# Designing a minibinder against a DUF3786 protein

Target, a DUF3786 domain-containing protein from unclassified Theionarchaea: MASELWTWERCGTHILSLKNRLGFADTICFLKYCINDNGTVHDKLNETQASDHETLYWMLTHYAQGKETPLTGELVPFDKLPGGYAFFGAFRHLTIDPLVDAFGERIEDFERCCLYFHGTKCSFGDISFQVHALPLIPLTIVLWEKTGSFFYDKSASNYLPTEDLAHLGELLSLRLREVQRVIL

Starting binder, 67 residues: MKKETIEKALEEAGLEDVEIDFNSEDVLSLFFYARMFLVQVETGDKNPELGKEVFIKKVKEYLEKNK

Here is the predicted structure of the unmutated complex.
């Protein structure tokens, strides 16, 4: 789909306003991405320019409208987010099931991939990590050999609607599996 | 985001002659519901009718807002 809504001309002021706000430093970097001042996106994992930035632009634009809210410490699965119950099966298929397939019998790989994104080890399941997919939105992934769980902090809904949180979760799932393919 | 995803979801839901402005900001939300509905149909989810009902509701909201 070609869209003129999510261009640097439209989004750039909002995205650049994130410098030194909402957990970002002088640079707008998260996961493998760094957004340059001219809107180009550097891919740190592949050491190249990312070519499809539309999703990043609209997610960062929405995030930039947020107000800083403390983490609650309450872990919430996707189906307990507003409206998420109708699509939990699809969410699991797009996020957690591929992680289980890639890492369920390779938990040391999961740990290395989460650490690449500066994740923090948790004490759940066979292995679990918290990764800040955006600076103030940690995602918690818990794996066993043949199943897994994916949680948000309850504060996540204060930053992004459930639709965007689903995309963010899928993005993390994809990037973790990409780290496995590229580095390991 | 693919135009084909929304078009396929409309067909799967039995909705005909729905006009979508793919330059509307509201399409982003509609794309989410279309995609999630289709994934549940393709994977044999236990509650495909609930996802279908939610998608149809979102299409109706889109049409009302964008008259």
């Amino acid at each position: 789909m070609a869209s003129e809504l999510w261009t640097w001309e439209r989004c750039g002021t909002h995205i650049l306003s994130l410098k030194n706000r909402l957990g970002f430093a002088d640079t707008i970097c998260f996961l493998k991405y760094c957004i340059n001042d001219n809107g180009t996106v550097h891919d740190k994992l592949n050491e190249t320019q990312a070519s499809d930035h539309e999703t990043l632009y609209w997610m960062l634009t929405h995030y930039a409208q947020g107000k800083e809210t403390p983490l609650t410490g309450e872990l919430v699965p996707f189906d307990k987010l507003p409206g998420g119950y109708a699509f939990f099966g699809a969410f699991r298929h797009l996020t957690i099931d591929p992680l289980v397939d890639a890492f369920g019998e390779r938990i040391e790989d999961f740990e290395r991939c989460c650490l690449y994104f500066h994740g923090t080890k948790c004490s759940f399941g066979d292995i679990s990590f918290q990764v800040h997919a955006l600076p103030l939105i940690p995602l918690t992934i818990v794996l066993w050999e043949k199943t897994g769980s994916f949680f948000y902090d309850k504060s996540a809904s204060n930053y992004l609607p459930t639709e965007d949180l689903a995309h963010l979760g899928e993005l993390l799932s994809l990037r973790l599996r990409e780290v496995q393919r590229v580095i390991l | 985001m693919k135009k084909e995803t929304i078009e396929k979801a409309l067909e799967e839901a039995g909705l005909e002659d729905v006009e979508i402005d793919f330059n509307s900001e509201d399409v982003l939300s509609l794309f989410f519901y279309a995609r999630m509905f289709l994934v549940q149909v393709e994977t044999g989810d236990k509650n495909p009718e609930l996802g279908k009902e939610v998608f149809i509701k979102k299409v109706k909201e889109y049409l009302e807002k964008n008259k």

The site was largely helical. Target residues Y85, A86, F87, G89, A90, F91, H93 and L94 formed a mostly nonpolar stretch, alongside E163, A166, H167 and E170. A further patch comprised R10, E54, W58 and the loop residues L5 and W6. The binder faced this surface mainly with its second helix.

All complexes were modeled, so the structures and binding outcomes here are predictions rather than measurements. Each design was built from, and compared with, the best one so far, called the baseline.

## Design 1: N23F and M36I

Binder loop residue N23 grazed target S3, E4 and L5, while M36 packed against F87, A90 and F91. Under N23F and M36I, predicted affinity fell sharply. No reliable complex emerged. Branched isoleucine may have fitted less well than flexible methionine, but neither substitution was tested alone.

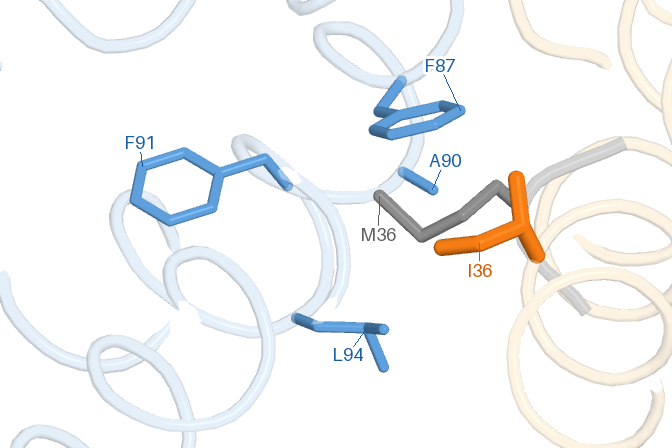
M36I near target F87, A90, F91 and L94, with the old side chain gray, the new one orange and target residues blue. These views use one predicted model apiece and draw its polar contacts as dashes; the text counts only contacts that most of the models share.

## Design 2: F32E and R35S

Binder F32 lay against target E163 and A166; R35 touched L94 and formed a salt bridge with E170. With F32E and R35S, the modeled interaction suffered badly. The binder had no dependable placement. Removing a positive charge and adding a negative one beside target glutamates was plausibly unfavorable.

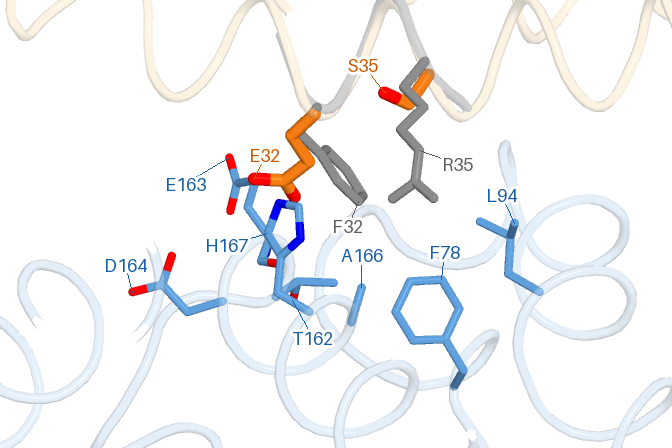
F32E and R35S, overlaid on the earlier design's pose, near target L94, E163, D164, A166 and H167.

## Design 3: N23S

Binder N23 made only glancing contact with target S3, E4 and L5. The N23S change decreased predicted affinity. Serine just brushed L5, and binder Q40 gained a hydrogen bond to the target G89 backbone. These contacts did not explain the decline.

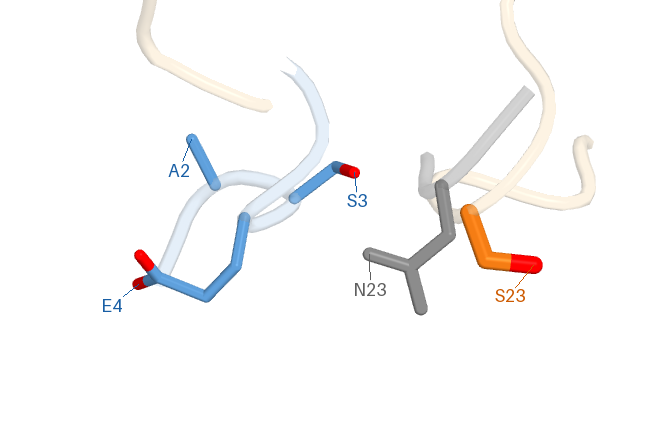
N23S beside target A2, S3 and E4.

## Design 4: M36K and L50A

Binder M36 rested on target F87, A90 and F91, and L50, in the third helix, on Y85 and A86. What followed M36K and L50A was severe impairment of predicted binding. The complex could not be modeled with confidence. A charge among nonpolar residues, the loss of leucine's packing, or both could have been responsible.

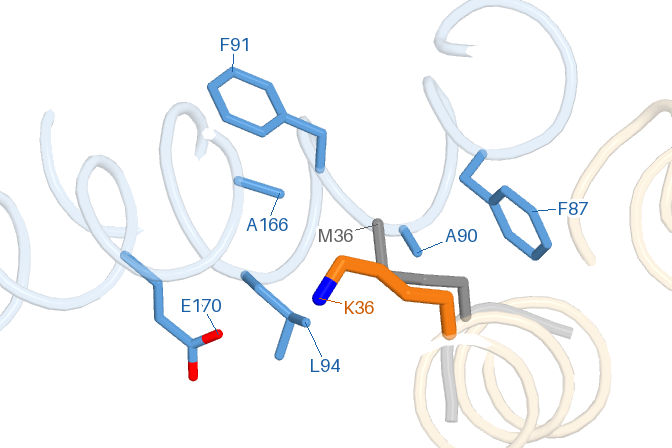
M36K among target F87, A90, F91, L94, A166 and E170.

## Design 5: K2L and M36I

Binder K2 barely reached target M1, whereas M36 sat against F87, A90 and F91. Compared with the baseline, the K2L and M36I variant was predicted to be much weaker. Again no trustworthy pose appeared. Sharing this result with design 1 cast suspicion on M36I, without isolating it.

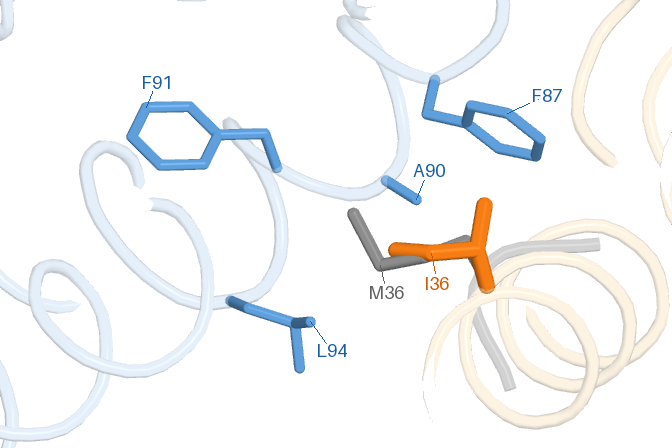
M36I facing target F87, A90, F91 and L94.

## Design 6: L28E

Binder L28 packed on target W58. After L28E, computed affinity was roughly maintained, and the baseline stayed. Glutamate contacted W58 and W6 and hydrogen-bonded to W6, but lay near the like charge of target E54. Binder K2 gained a salt bridge to E54, and Q40 a hydrogen bond to the G89 backbone. The gains and the repulsion may have canceled.

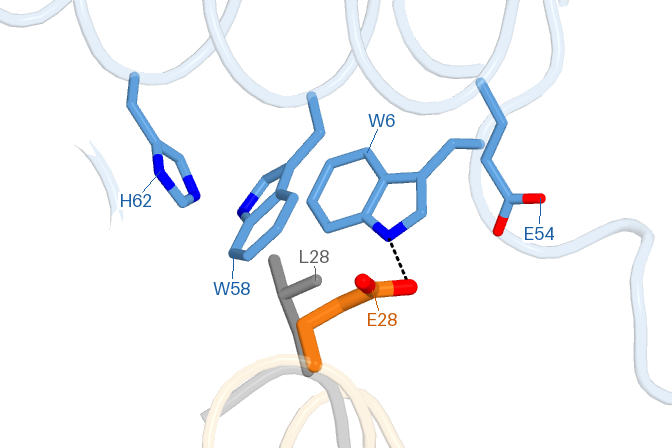
L28E with target W6, E54, W58 and H62.

## Design 7: R35S

Binder R35 leaned on target L94 and paired with E170. Under R35S alone, predicted affinity dropped steeply, leaving no credible pose. Serine is too short and lacks the charge to replace arginine here, which probably accounted for the loss. This substitution could by itself explain design 2, so the effect of F32E remained unknown.

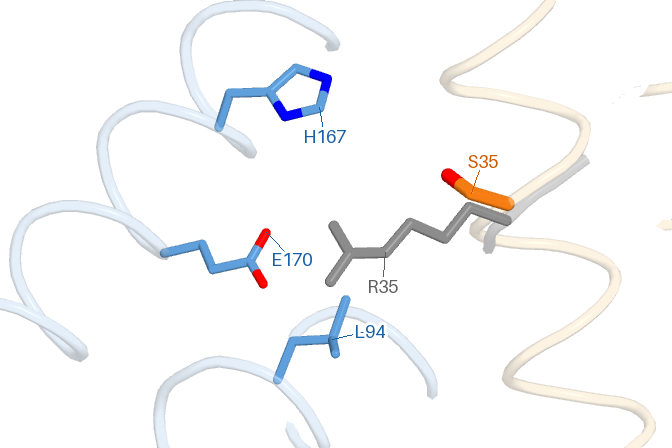
R35S near target L94, H167 and E170.

## Design 8: V39T and G51E

Binder V39 nestled against target A90, H93 and L94, and G51 skimmed A86 and F87. With V39T and G51E, the modeled interaction suffered greatly. No convincing arrangement was found. Threonine may have put a hydroxyl where a methyl was preferred, or glutamate may have crowded the space beside glycine.

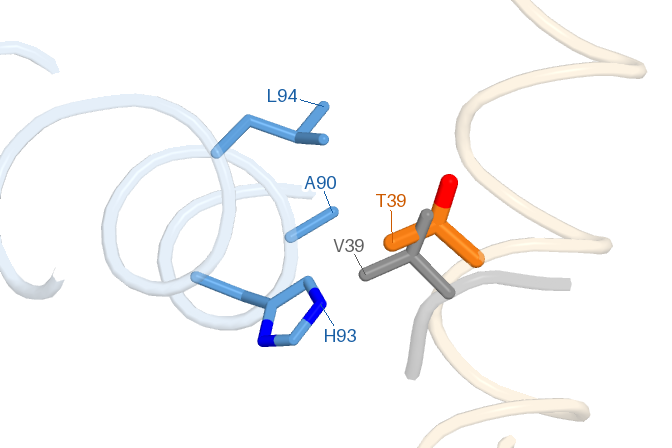
V39T against target A90, H93 and L94.

## Design 9: E25I and L28Q

Binder E25 packed on target L5 and W6, and L28 on W58. Together, E25I and L28Q increased predicted affinity, and both entered the baseline.

I25 lay against W6 and R10, while Q28 retained the W58 contact. Binder Q40 also gained packing and a backbone hydrogen bond with G89. Isoleucine may have suited the tryptophan ring and the nonpolar stem of arginine, but the credit belonged to the pair.

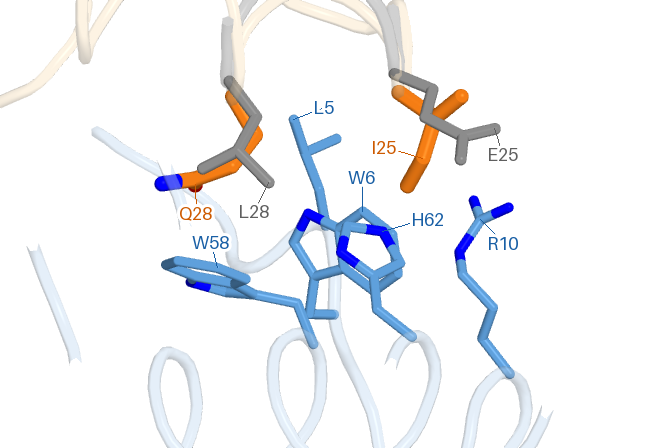
E25I and L28Q with target L5, W6, R10, W58 and H62.

## Design 10: K3R and F22M

Binder K3 had no consistent target contact, and loop residue F22 lightly touched target L5. What followed K3R and F22M was impaired predicted binding.

R3 likewise made no lasting contact, and M22 grazed S3. Binder Q28 gained a hydrogen bond to W6, but I25 lost its packing on W6 and R10, as did Q40 on G89. The substitutions may have acted indirectly by shifting their neighbors.

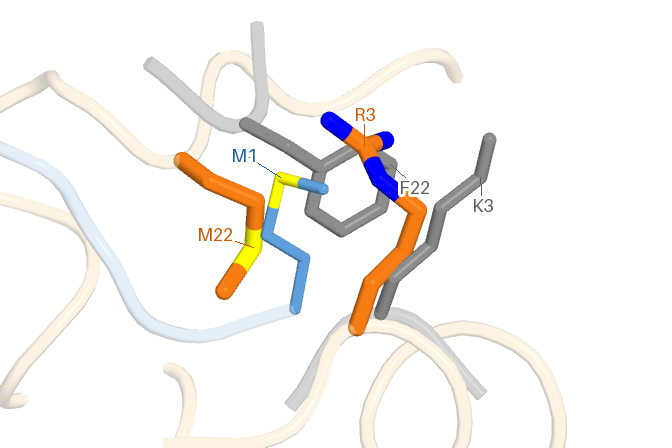
F22M and K3R, with target M1.

## Design 11: E16P and M36Y

Binder loop residue E16 made no regular contact with the target; M36 touched F87, A90 and F91. Against the baseline, the E16P and M36Y variant was computed to be stronger, and both substitutions were carried forward.

Y36 kept methionine's partners, extended to L94, A166 and E170, and hydrogen-bonded to E170. Its ring could cover nonpolar surface while its hydroxyl met the carboxylate, making it the likelier contributor. P16 stayed clear of the target, although it might have helped by stiffening the loop.

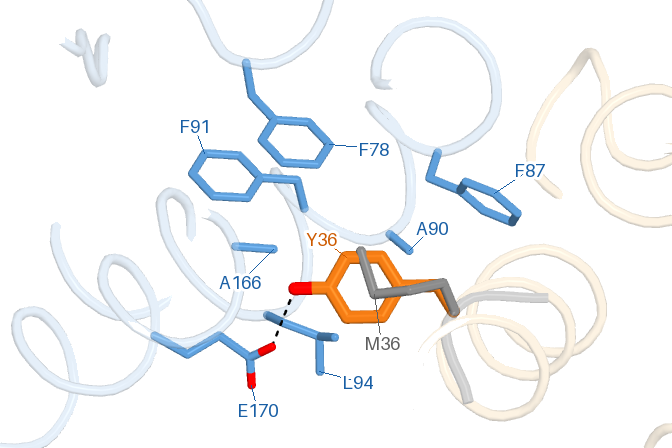
M36Y among target F78, F87, A90, F91, L94, A166 and E170.

## Design 12: Q40L

Binder Q40 hydrogen-bonded to the backbone of target A86, G89 and A90, and packed on F87, G89 and A90. After Q40L, predicted affinity improved, and this design became the baseline.

Leucine kept the packing without the hydrogen bonds, and binder K2 formed a salt bridge with E54. Burying an amide costs its interactions with water, so a nonpolar side chain of similar size may have been the better trade.

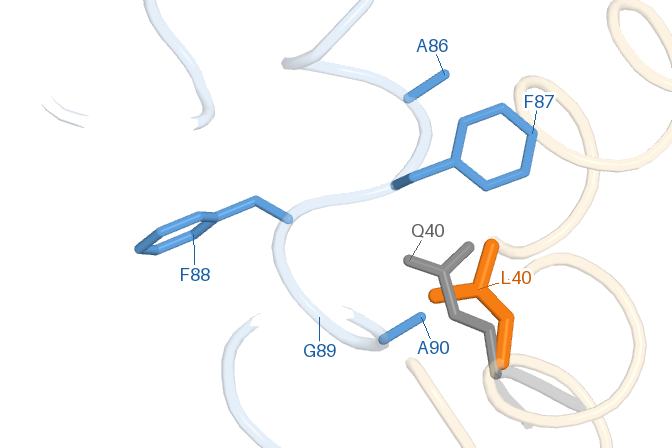
Q40L beside target A86, F87, F88, G89 and A90.

## Design 13: Y36L

Binder Y36 spanned target F87, A90, F91, L94, A166 and E170, with a hydrogen bond to E170. Under Y36L, predicted affinity fell a long way.

Leucine reached only F87 and A166, and new packing of binder F32 on T55 and D164 did not compensate. Hydrophobicity alone seemed insufficient. Tyrosine and methionine both reached A90 and F91, suggesting that length mattered, which would also fit the M36I results.

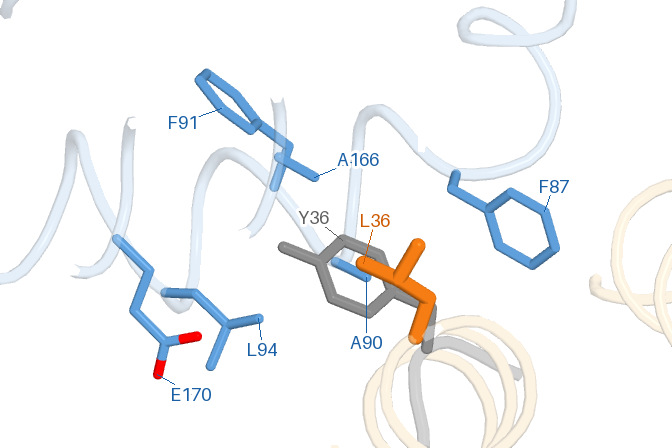
Y36L with target F87, A90, F91, L94, A166 and E170.

## Design 14: L40Y

Binder L40 packed against target F87, G89 and A90. With L40Y, the modeled interaction suffered heavily.

Tyrosine kept these partners and restored hydrogen bonds to the A86, G89 and A90 backbone, so the contacts alone did not explain the loss. Its ring may have been too bulky. As with glutamine, backbone hydrogen bonds here did not bring better predicted binding than leucine gave.

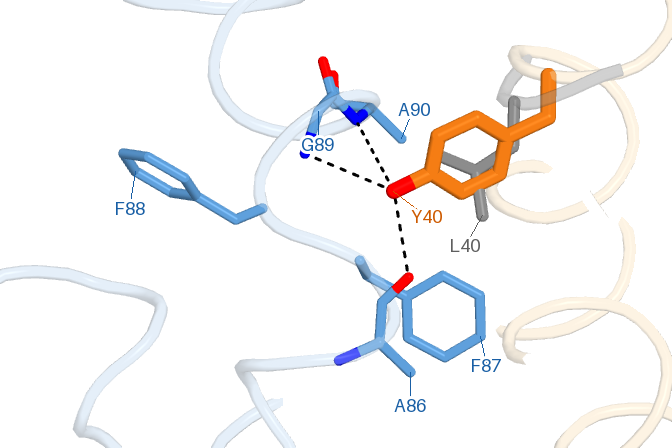
L40Y beside target A86, F87, F88, G89 and A90.

## Design 15: F37Y

Binder F37 only brushed target F87. The F37Y change left predicted affinity about the same and was not kept. Tyrosine made the same marginal contact, suggesting that its hydroxyl had little to do. The salt bridge from binder K2 to E54 disappeared at no evident cost.

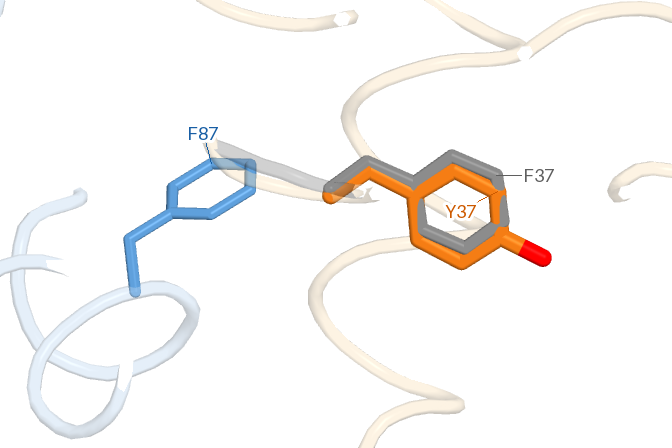
F37Y near target F87.

## Design 16: Q28I and R35F

Binder Q28 rested on target W58, and R35 paired with E170. What followed Q28I and R35F was a large impairment of predicted binding.

I28 packed on W6 and W58, and F35 on L94, but the salt bridges to E170 and from binder K2 to E54 were gone. Position 28 had accepted varied side chains, whereas R35S had been costly, so losing arginine was the likelier cause.

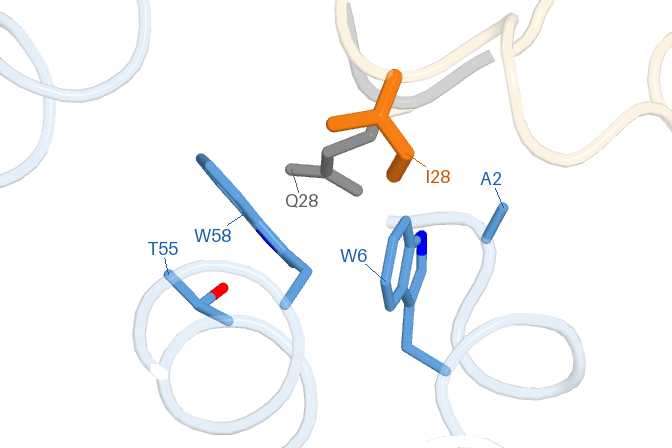
Q28I with target A2, W6, T55 and W58.

## The final design

The best binder overall was design 12: MKKETIEKALEEAGLPDVEIDFNSIDVQSLFFYARYFLVLVETGDKNPELGKEVFIKKVKEYLEKNK

It carried E16P, E25I, L28Q, M36Y and Q40L. Its modeled interface was confident, and its predicted binding was far better than that of the starting binder.

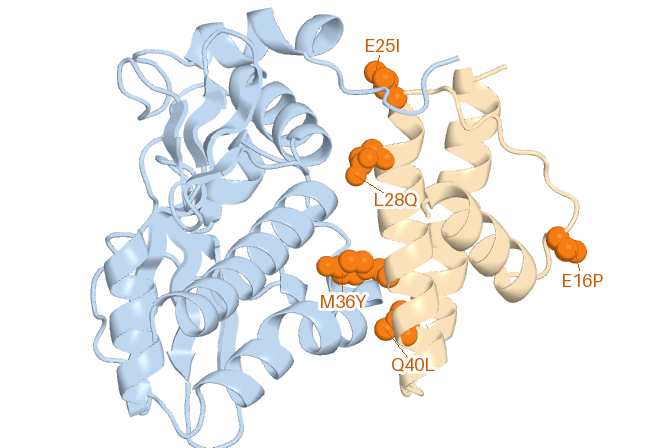
The final complex, with the target pale blue, the binder pale orange and side chains that differ from the start as orange spheres.

## What this target wants from a binder

The predictions favored a helix combining nonpolar packing around target F87, A90 and L94 with polar contacts to E170. At binder position 35 they preferred arginine for its salt bridge, and at 36 tyrosine for its reach and hydrogen bond. Position 40 did best with leucine, medium-sized and nonpolar.

Binder I25 and Q28, favored as a pair, covered target W6, R10 and W58. Binder S29 and Y33 hydrogen-bonded to E163, while F32, V39, T43, L50 and V54 supplied further packing, though none of these was varied alone.

The clearest things to avoid were loss of the arginine at 35, a shorter branched side chain at 36 and a bulky tyrosine at 40. The predictions also advised care around binder loop positions 22 and 23, where every design with a substitution fared worse despite little direct contact with the target.